The target is a jacalin-type lectin domain-containing protein from a Solirubrobacterales bacterium.

Target sequence: MTLLATSFAIAARALYVHDEGRLRYIGSSGSLLREEGVATGTLPGQLQVHFFYSGASTTIKASFTIRGNGWSLSGEGRGTLNNPNSASPSFRGPMSITSGTGRYAHAHGKGELFGVFYRRRHYALTVQTLGQLHY

Starting minibinder sequence: MSIKVVSGDGATKTVPADVSDERLRAIARSALPSKGGSLLLRDEDGQPLFASIRVDSDDSDEEREALAELAFQIARSVLRRL

Co-folded model of the target and the binder:
């Protein structure tokens, strides 16, 4: 019986994601903050993040795209800022990978985002992601 | 299973999966460098589980405590996802 082989073809395209992004501020418009940089780890590539932040809320939302050679992955995340008035506010929250291109054209995934903004370094940002990707 | 917490000066501490939250917080706090740098988490084989949490030499004690709490949250999340 080949039931295991066909089921395993789906499972053989699962990947545990450990990524770090090191990003710099490139601009803002209203509630939108744009950061770009490099992702390293399981899914290395060029990283773009758009943060959406209302001044009346400690909640932030993010959309992101990672681009590698011949592929891309996009998704969303959100979190609540800890110590939002400090020089190094941090956040944690859920994330999902919702679309991709190339080898990841049917990708989806979920996990967590952890991040720190460094206000004294012109809003530089480090993020780490822990999650699982199916493609 | 366990993870390894590597402090900025290279010191390594092995932490079992069933570690208490209180002890894991203390380990994370002690691993952050006082003069800036980073701390790493690794699996039993030494492979990275996430990159580093950056601490600047200019960070206040309050900021360092918040980063230590973040490091604890990442480590606990890694241990739970196994």
């Amino acid at each position: 019986m080949t039931l295991l082989a066909t089921s395993f073809a789906i499972a053989a395209r699962a990947l545990y994601v450990h990524d770090e992004g090191r990003l710099r501020y490139i601009g803002s418009s209203g509630s939108l903050l744009r950061e770009e940089g490099v992702a390293t780890g399981t899914l290395p590539g060029q990283l773009q993040v758009h943060f959406f932040y209302s001044g009346a809320s400690t909640t932030i939302k993010a959309s992101f795209t990672i681009r590698g050679n011949g592929w891309s992955l996009s998704g969303e995340g959100r979190g609540t800022l800890n110590n939002p008035n400090s020089a190094s506010p941090s956040f944690r929250g859920p994330m999902s990978i919702t679309s991709g291109t190339g080898r990841y054209a049917h990708a989806h995934g979920k996990g967590e985002l952890f991040g720190v903004f460094y206000r004294r370094r012109h809003y530089a940002l480090t993020v780490q992601t822990l999650g699982q990707l199916h493609y | 299973m366990s993870i390894k917490v590597v402090s900025g000066d290279g010191a390594t501490k092995t932490v079992p999966a069933d570690v208490s939250d209180e002890r894991l917080r203390a380990i994370a706090r002690s691993a952050l460098p006082s003069k800036g740098g980073s701390l790493l988490l690794r699996d039993e084989d030494g492979q990275p589980l996430f990159a580093s949490i950056r601490v600047d030499s200019d960070d206040s004690d309050e900021e360092r405590e918040a980063l230590a709490e973040l490091a604890f949250q990442i480590a606990r999340s890694v241990l739970r996802r196994l």

Every structure and binding outcome here comes from computation, and none has been measured.

Is predicted binding lower or higher after the binder swap L49T? Neither; it is essentially the same. In this loop, leucine's backbone hydrogen bonds to target H18, which threonine only grazes. The binder shifts, losing packing on target E20 and Q128 but gaining salt bridges to target R22 and R121, which may compensate. The starting design remains the current lead.

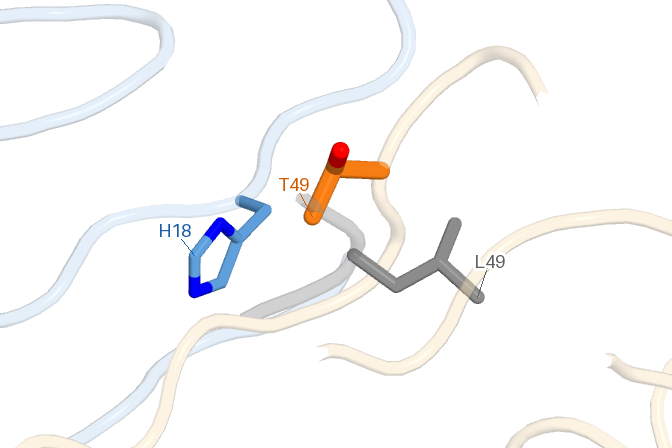
L49T beside target H18, with the old side chain gray, the new one orange and target residues blue. Dashes in these pictures mark polar contacts in a single prediction; the text follows the consensus of the predictions, so the two can differ.

Should Q73V be avoided? Yes, predicted binding drops sharply. Q73, in the binder's second helix, rests against target R92, and with valine no reliable bound arrangement emerges. A short, branched, nonpolar side chain probably cannot replace glutamine's reach and polarity beside an arginine.

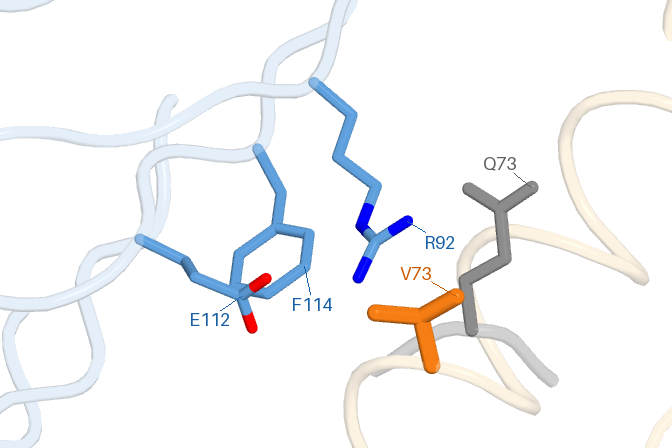
Q73V with target R92, E112 and F114.

Does E62A confer improved recognition of the target? No; predicted recognition is unaffected, and the swap is left behind. Both residues merely brush target N83 from the second helix, so the glutamate seems to contribute little in this pose.

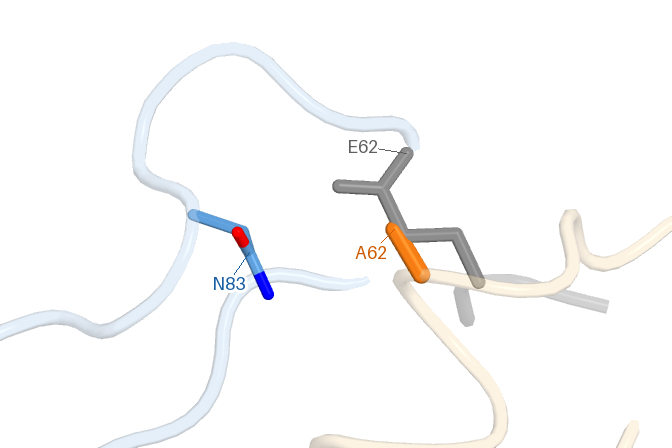
E62A beside target N83.

Is modelled binding lower or higher after D59F? Much higher, and this becomes the current lead. The loop aspartate formed a salt bridge with target R120, whereas phenylalanine lies against target Y118 and R121. An aromatic ring suits both a tyrosine and the flat, charged end of an arginine, which may explain the gain. The binder also repositions, making new backbone hydrogen bonds from L49, A51 and D58 to target Y16, H18 and R121, respectively.

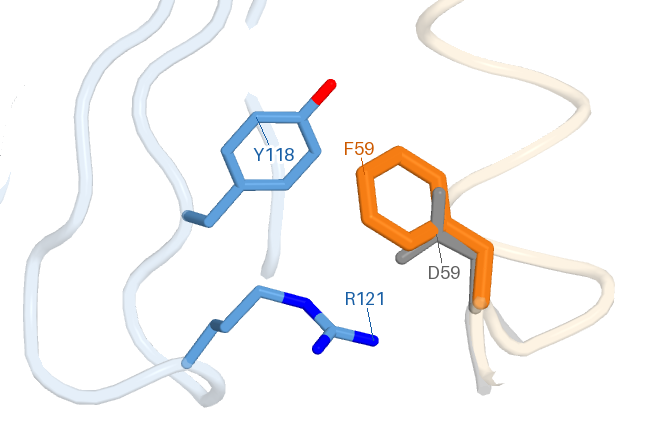
D59F with target Y118 and R121, the old binder laid onto the new pose.

Should F50S be avoided? No, it boosts predicted binding and joins the current lead. Serine largely gives up this loop position's packing on target Q128 and L130. However, binder A51 now settles against target E20 and Q128, with a backbone hydrogen bond to the latter. Removing the ring may let the loop sit better along the target's strands.

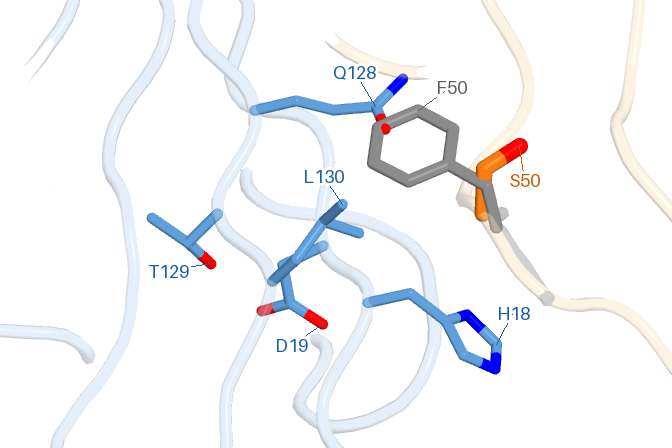
F50S with target H18, D19, Q128, T129 and L130.

Does L67F improve recognition? No, predicted recognition worsens, so leucine stays. From the second helix, leucine only skims target Y118, while phenylalanine presses on target T126. The added contact does not explain the decline, though the rigid ring may fit awkwardly.

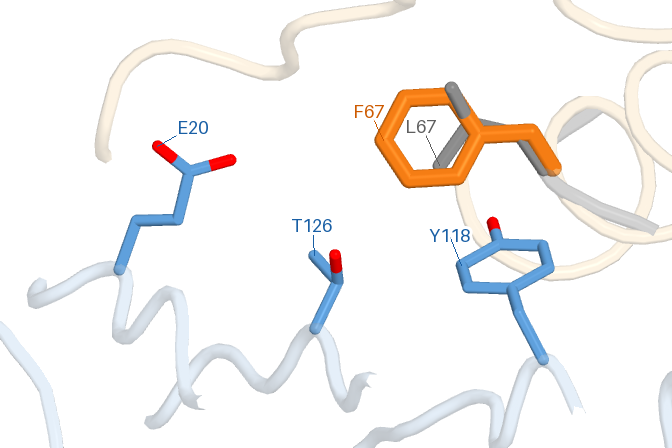
L67F with target E20, Y118 and T126.

Is expected binding lower or higher after S50R? Far lower, and serine is kept. Arginine makes only faint contact with target H18, while the surrounding loop loses L49's backbone bond to target Y16 and A51's packing on target D19 and E20. Since serine also beats phenylalanine, position 50 appears to favor a small side chain.

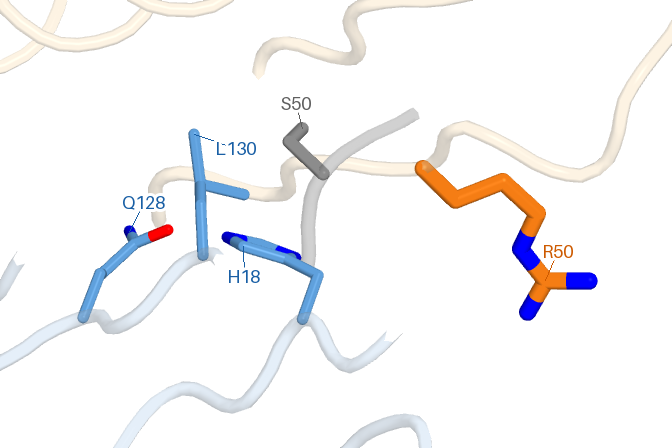
S50R with target H18, Q128 and L130.

Should L49N+F59R+A66V be avoided? Yes, predicted binding drops. In the loops, N49 loses the backbone bond to target Y16, and R59 still lies on target Y118 and R121 but brings positive charge near target R22 and R121. On the helix, V66 adds packing on target V116. Binder A51 also loses its hold on target D19, E20 and Q128. Repulsion is a plausible cause, but this step cannot separate the swaps.

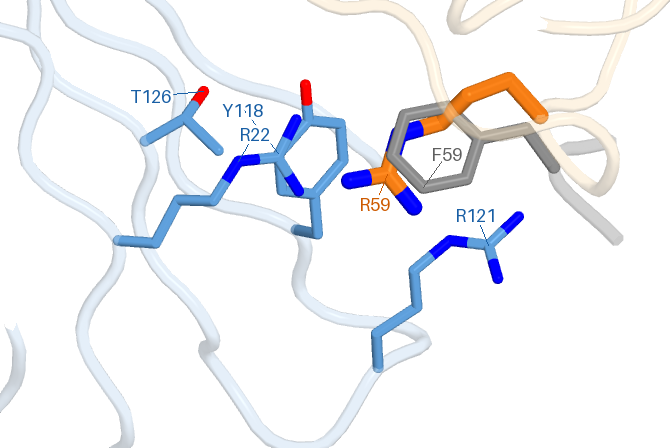
F59R with target R22, Y118, R121 and T126.

Does L49M+D58N+E62D improve recognition? No; computed recognition is unaffected, and the current lead stands. M49 keeps the backbone bond to target Y16. Loop residue N58 trades a salt bridge with target R121 for a hydrogen bond, and D62 still hydrogen bonds to target S88. These conservative swaps preserve their partners, which probably explains the tolerance.

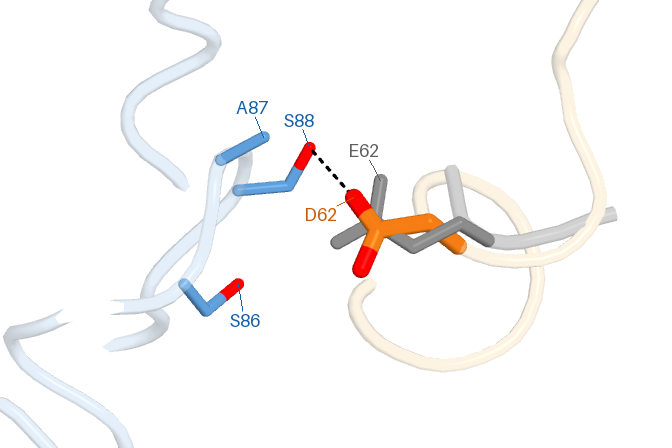
E62D with target S86, A87 and S88.

Is predicted binding lower or higher after E63D? Neither, so the swap is not adopted in this step. The shorter helix residue retains the salt bridge to target R121 and packing on target Y118. It gains a hydrogen bond to target S88 as binder E62 lets go of that serine, apparently an even exchange.

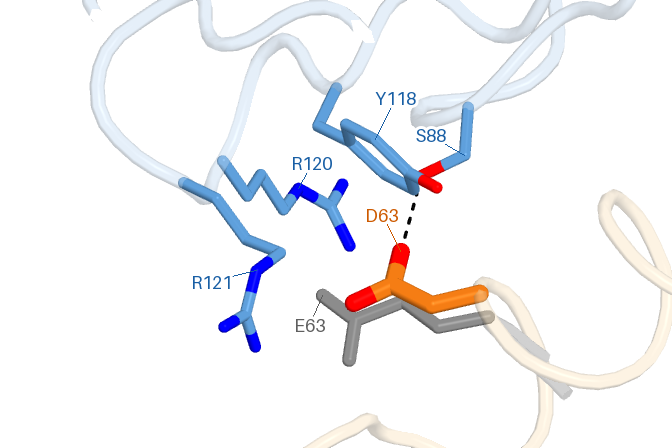
E63D with target S88, Y118, R120 and R121.

Should S52T+L70F+I74A be avoided? Yes, predicted binding falls steeply, and no dependable complex is modelled. In the current lead, loop residue S52 makes a backbone hydrogen bond to target Q128. On the helix, L70 covers target F114, G115 and V116, and I74 meets target F114 and Q128. Enlarging one hydrophobic residue while shrinking the other may spoil this fit, though no single swap can be blamed.

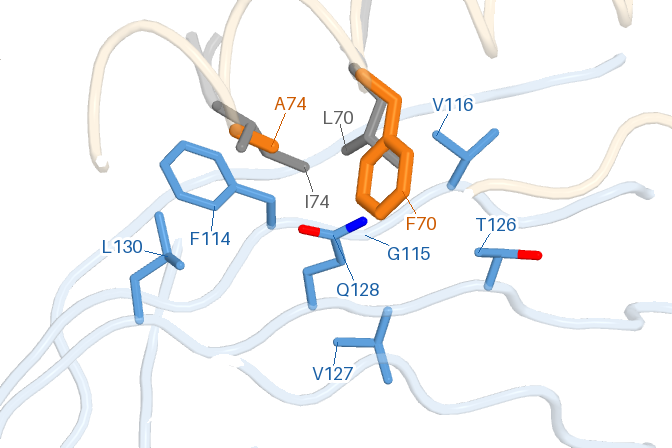
L70F and I74A with target F114, G115, V116, T126, V127, Q128 and L130.

Does L49F improve recognition? No, predicted recognition worsens greatly. The ring packs against target H18 and L130, but the backbone bond to target Y16 disappears, as do binder A51's contacts with target D19, E20 and Q128. Accommodating the ring seems to pull the loop out of place, so leucine remains.

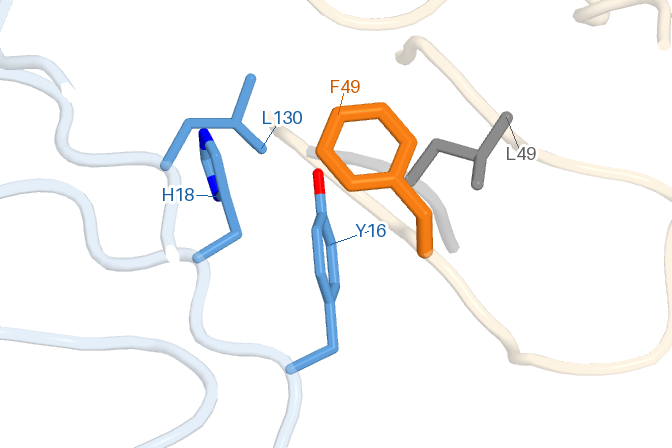
L49F with target Y16, H18 and L130.

Is modelled binding lower or higher after M1K+E63D+I74M? Higher, and all three enter the current lead. Position 1 makes no lasting target contact with either residue, and D63 again adds a hydrogen bond to target S88. Flexible M74 keeps isoleucine's contacts with target F114 and Q128 and also reaches target L130. Binder P48 gains a backbone bond to target H18, and D56 a salt bridge to target R121, while A51 releases target Q128. Because E63D alone is neutral, methionine is an appealing explanation, but its effect is not isolated.

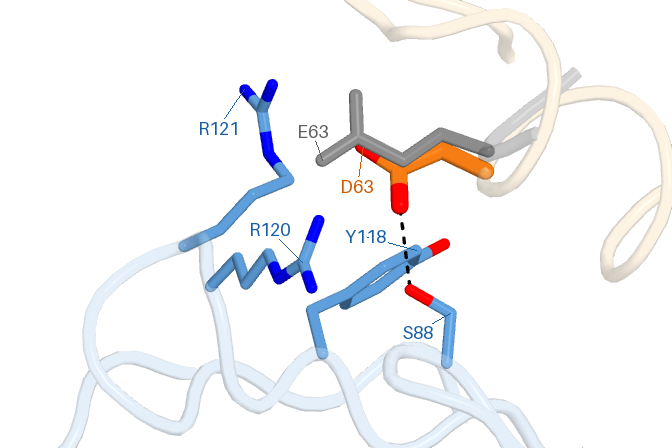
E63D, one of this step's swaps, with target S88, Y118, R120 and R121.

Should L49Q+F59L+R81K be avoided? Yes, expected binding drops a long way. Q49 leans more firmly on target Y16 and H18, and L59 still meets target Y118 and R121, though without an aromatic face. On the helix, K81 loses arginine's hydrogen bond to target Y16. Binder P48 and A51 also lose their contacts along target H18 to E20. These losses may add up, but their shares are unknown.

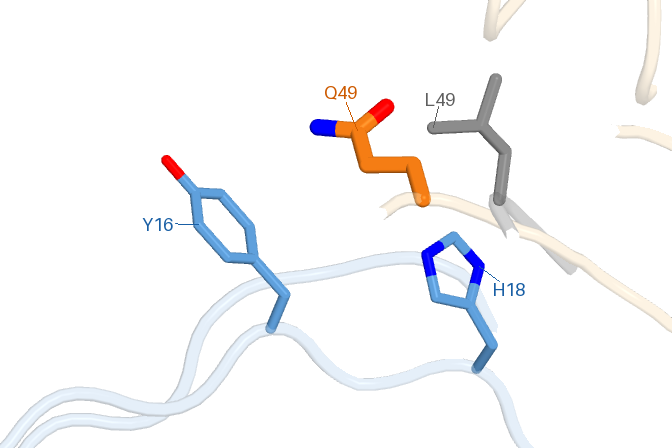
L49Q with target Y16 and H18.

Does A51V improve recognition? No, predicted recognition is far worse. Alanine nestles against target D19 and E20, whereas valine sits on target H18 instead, and binder D58 loses its backbone bond to target R121. This loop site probably lacks room for a branched side chain, and alanine is retained.

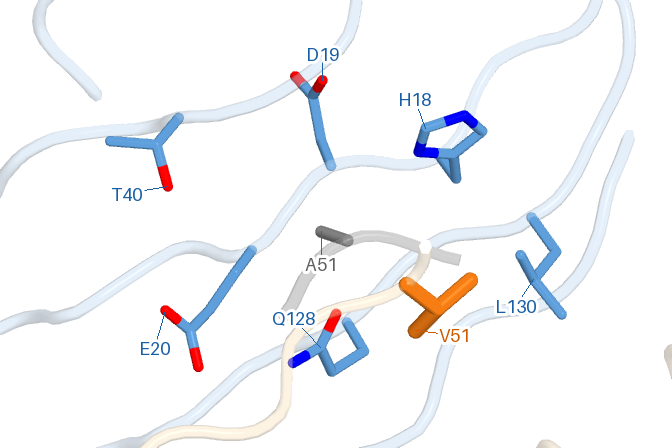
A51V with target H18, D19, E20, T40, Q128 and L130.

Is computed binding lower or higher after R80V? Essentially the same, leaving the current lead unchanged. Valine removes a positive helix charge near target R92 and makes no sustained contact itself. Binder Q73 loses its hydrogen bond to that arginine, perhaps cancelling any relief from repulsion.

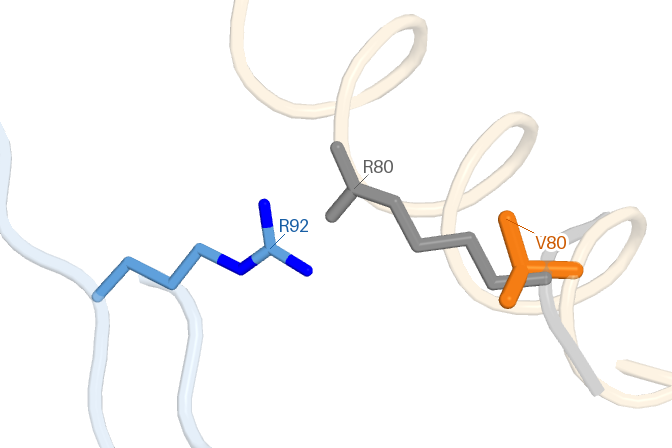
R80V near target R92.

Should A66L be avoided? Yes, predicted binding falls heavily. Alanine fits against target S88 and V116, while leucine meets target R92 and F114 in a shifted pose. New contacts form, but binder P48 and A51 come away from target H18, D19 and E20. The helix likely sits too close to the target here to accept leucine without moving.

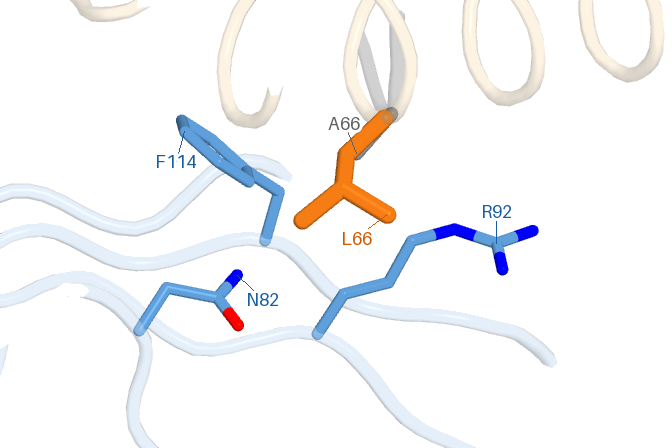
A66L with target N82, R92 and F114, the old binder laid onto the new pose.

Does I53E improve recognition? No, predicted recognition worsens markedly. Either side chain on this binder strand has only glancing contact with target E20 and Q128. Yet binder S52 and D58 lose their backbone bonds to target Q128 and R121, and L67 leaves target T126. Glutamate may be repelled by target E20 or may unsettle the binder's own packing; the contacts do not decide between these.

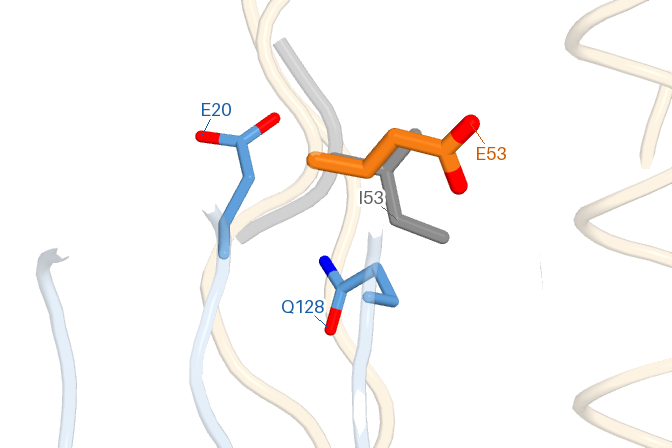
I53E with target E20 and Q128.

Is predicted binding lower or higher after L67Y+E69Q+Q73V? Far lower, with no trustworthy placement of the binder. All three lie in the second helix. In the current lead, L67 packs on target V116 and T126, E69 grazes target N82 and S90, and Q73 hydrogen bonds to target R92 while resting on target F114. The result echoes the earlier losses with Q73V and an aromatic at 67, without separating their effects or revealing that of E69Q.

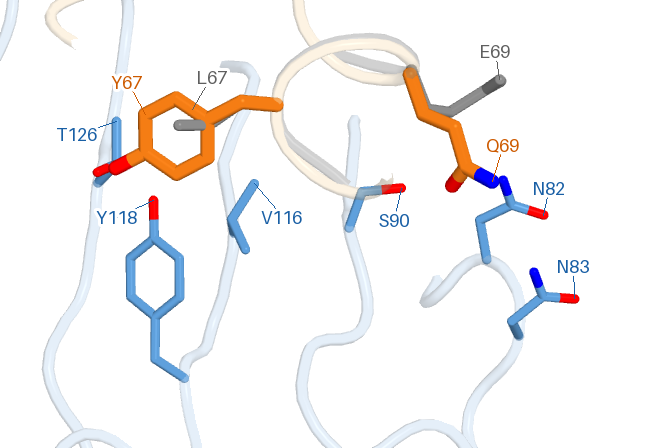
L67Y and E69Q with target N82, N83, S90, V116, Y118 and T126, the variant laid onto the earlier design's pose.

The best design overall carries M1K+F50S+D59F+E63D+I74M. It is predicted to bind far better than the starting design, and its interface is modelled with confidence.

Its sequence is: KSIKVVSGDGATKTVPADVSDERLRAIARSALPSKGGSLLLRDEDGQPLSASIRVDSDFSDEDREALAELAFQMARSVLRRL

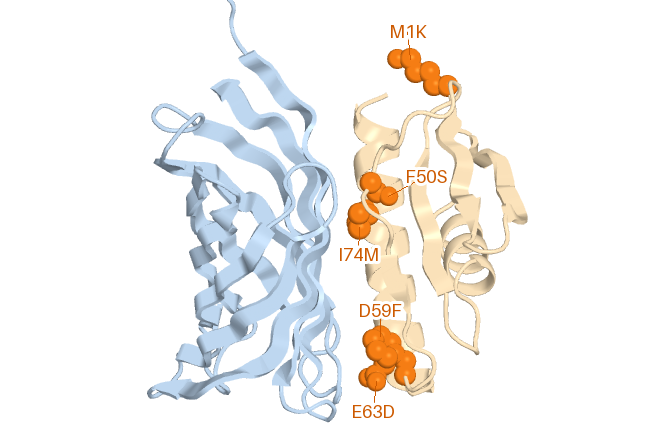
The whole final complex, with the target pale blue, the binder pale orange and side chains that differ from the start as orange spheres.

The predictions favor an aromatic ring at binder position 59 against target Y118 and R121, with acidic residues at 56, 58 and 63 pairing with nearby target arginines. Along the second helix, they favor a small A66 and nonaromatic hydrophobic residues, L67, L70 and M74, over target F114, V116, T126, Q128 and L130, although 70 and 74 are never varied alone. The long, polar Q73 suits target R92, and R81 supplies a hydrogen bond to target Y16. In the loop, small residues at 50 and 51 appear to let the binder lie close to target H18 through E20, with backbone bonds from P48 and S52 to target H18 and Q128. Positions 62 and 80 look more forgiving.

The predictions argue against rings at 49 and 67, extra bulk at 50, 51 and 66, glutamate at 53, valine at 73 and, less certainly, positive charge at 59. A larger side chain that adds contacts of its own often fares worse here, apparently because it displaces its neighbors.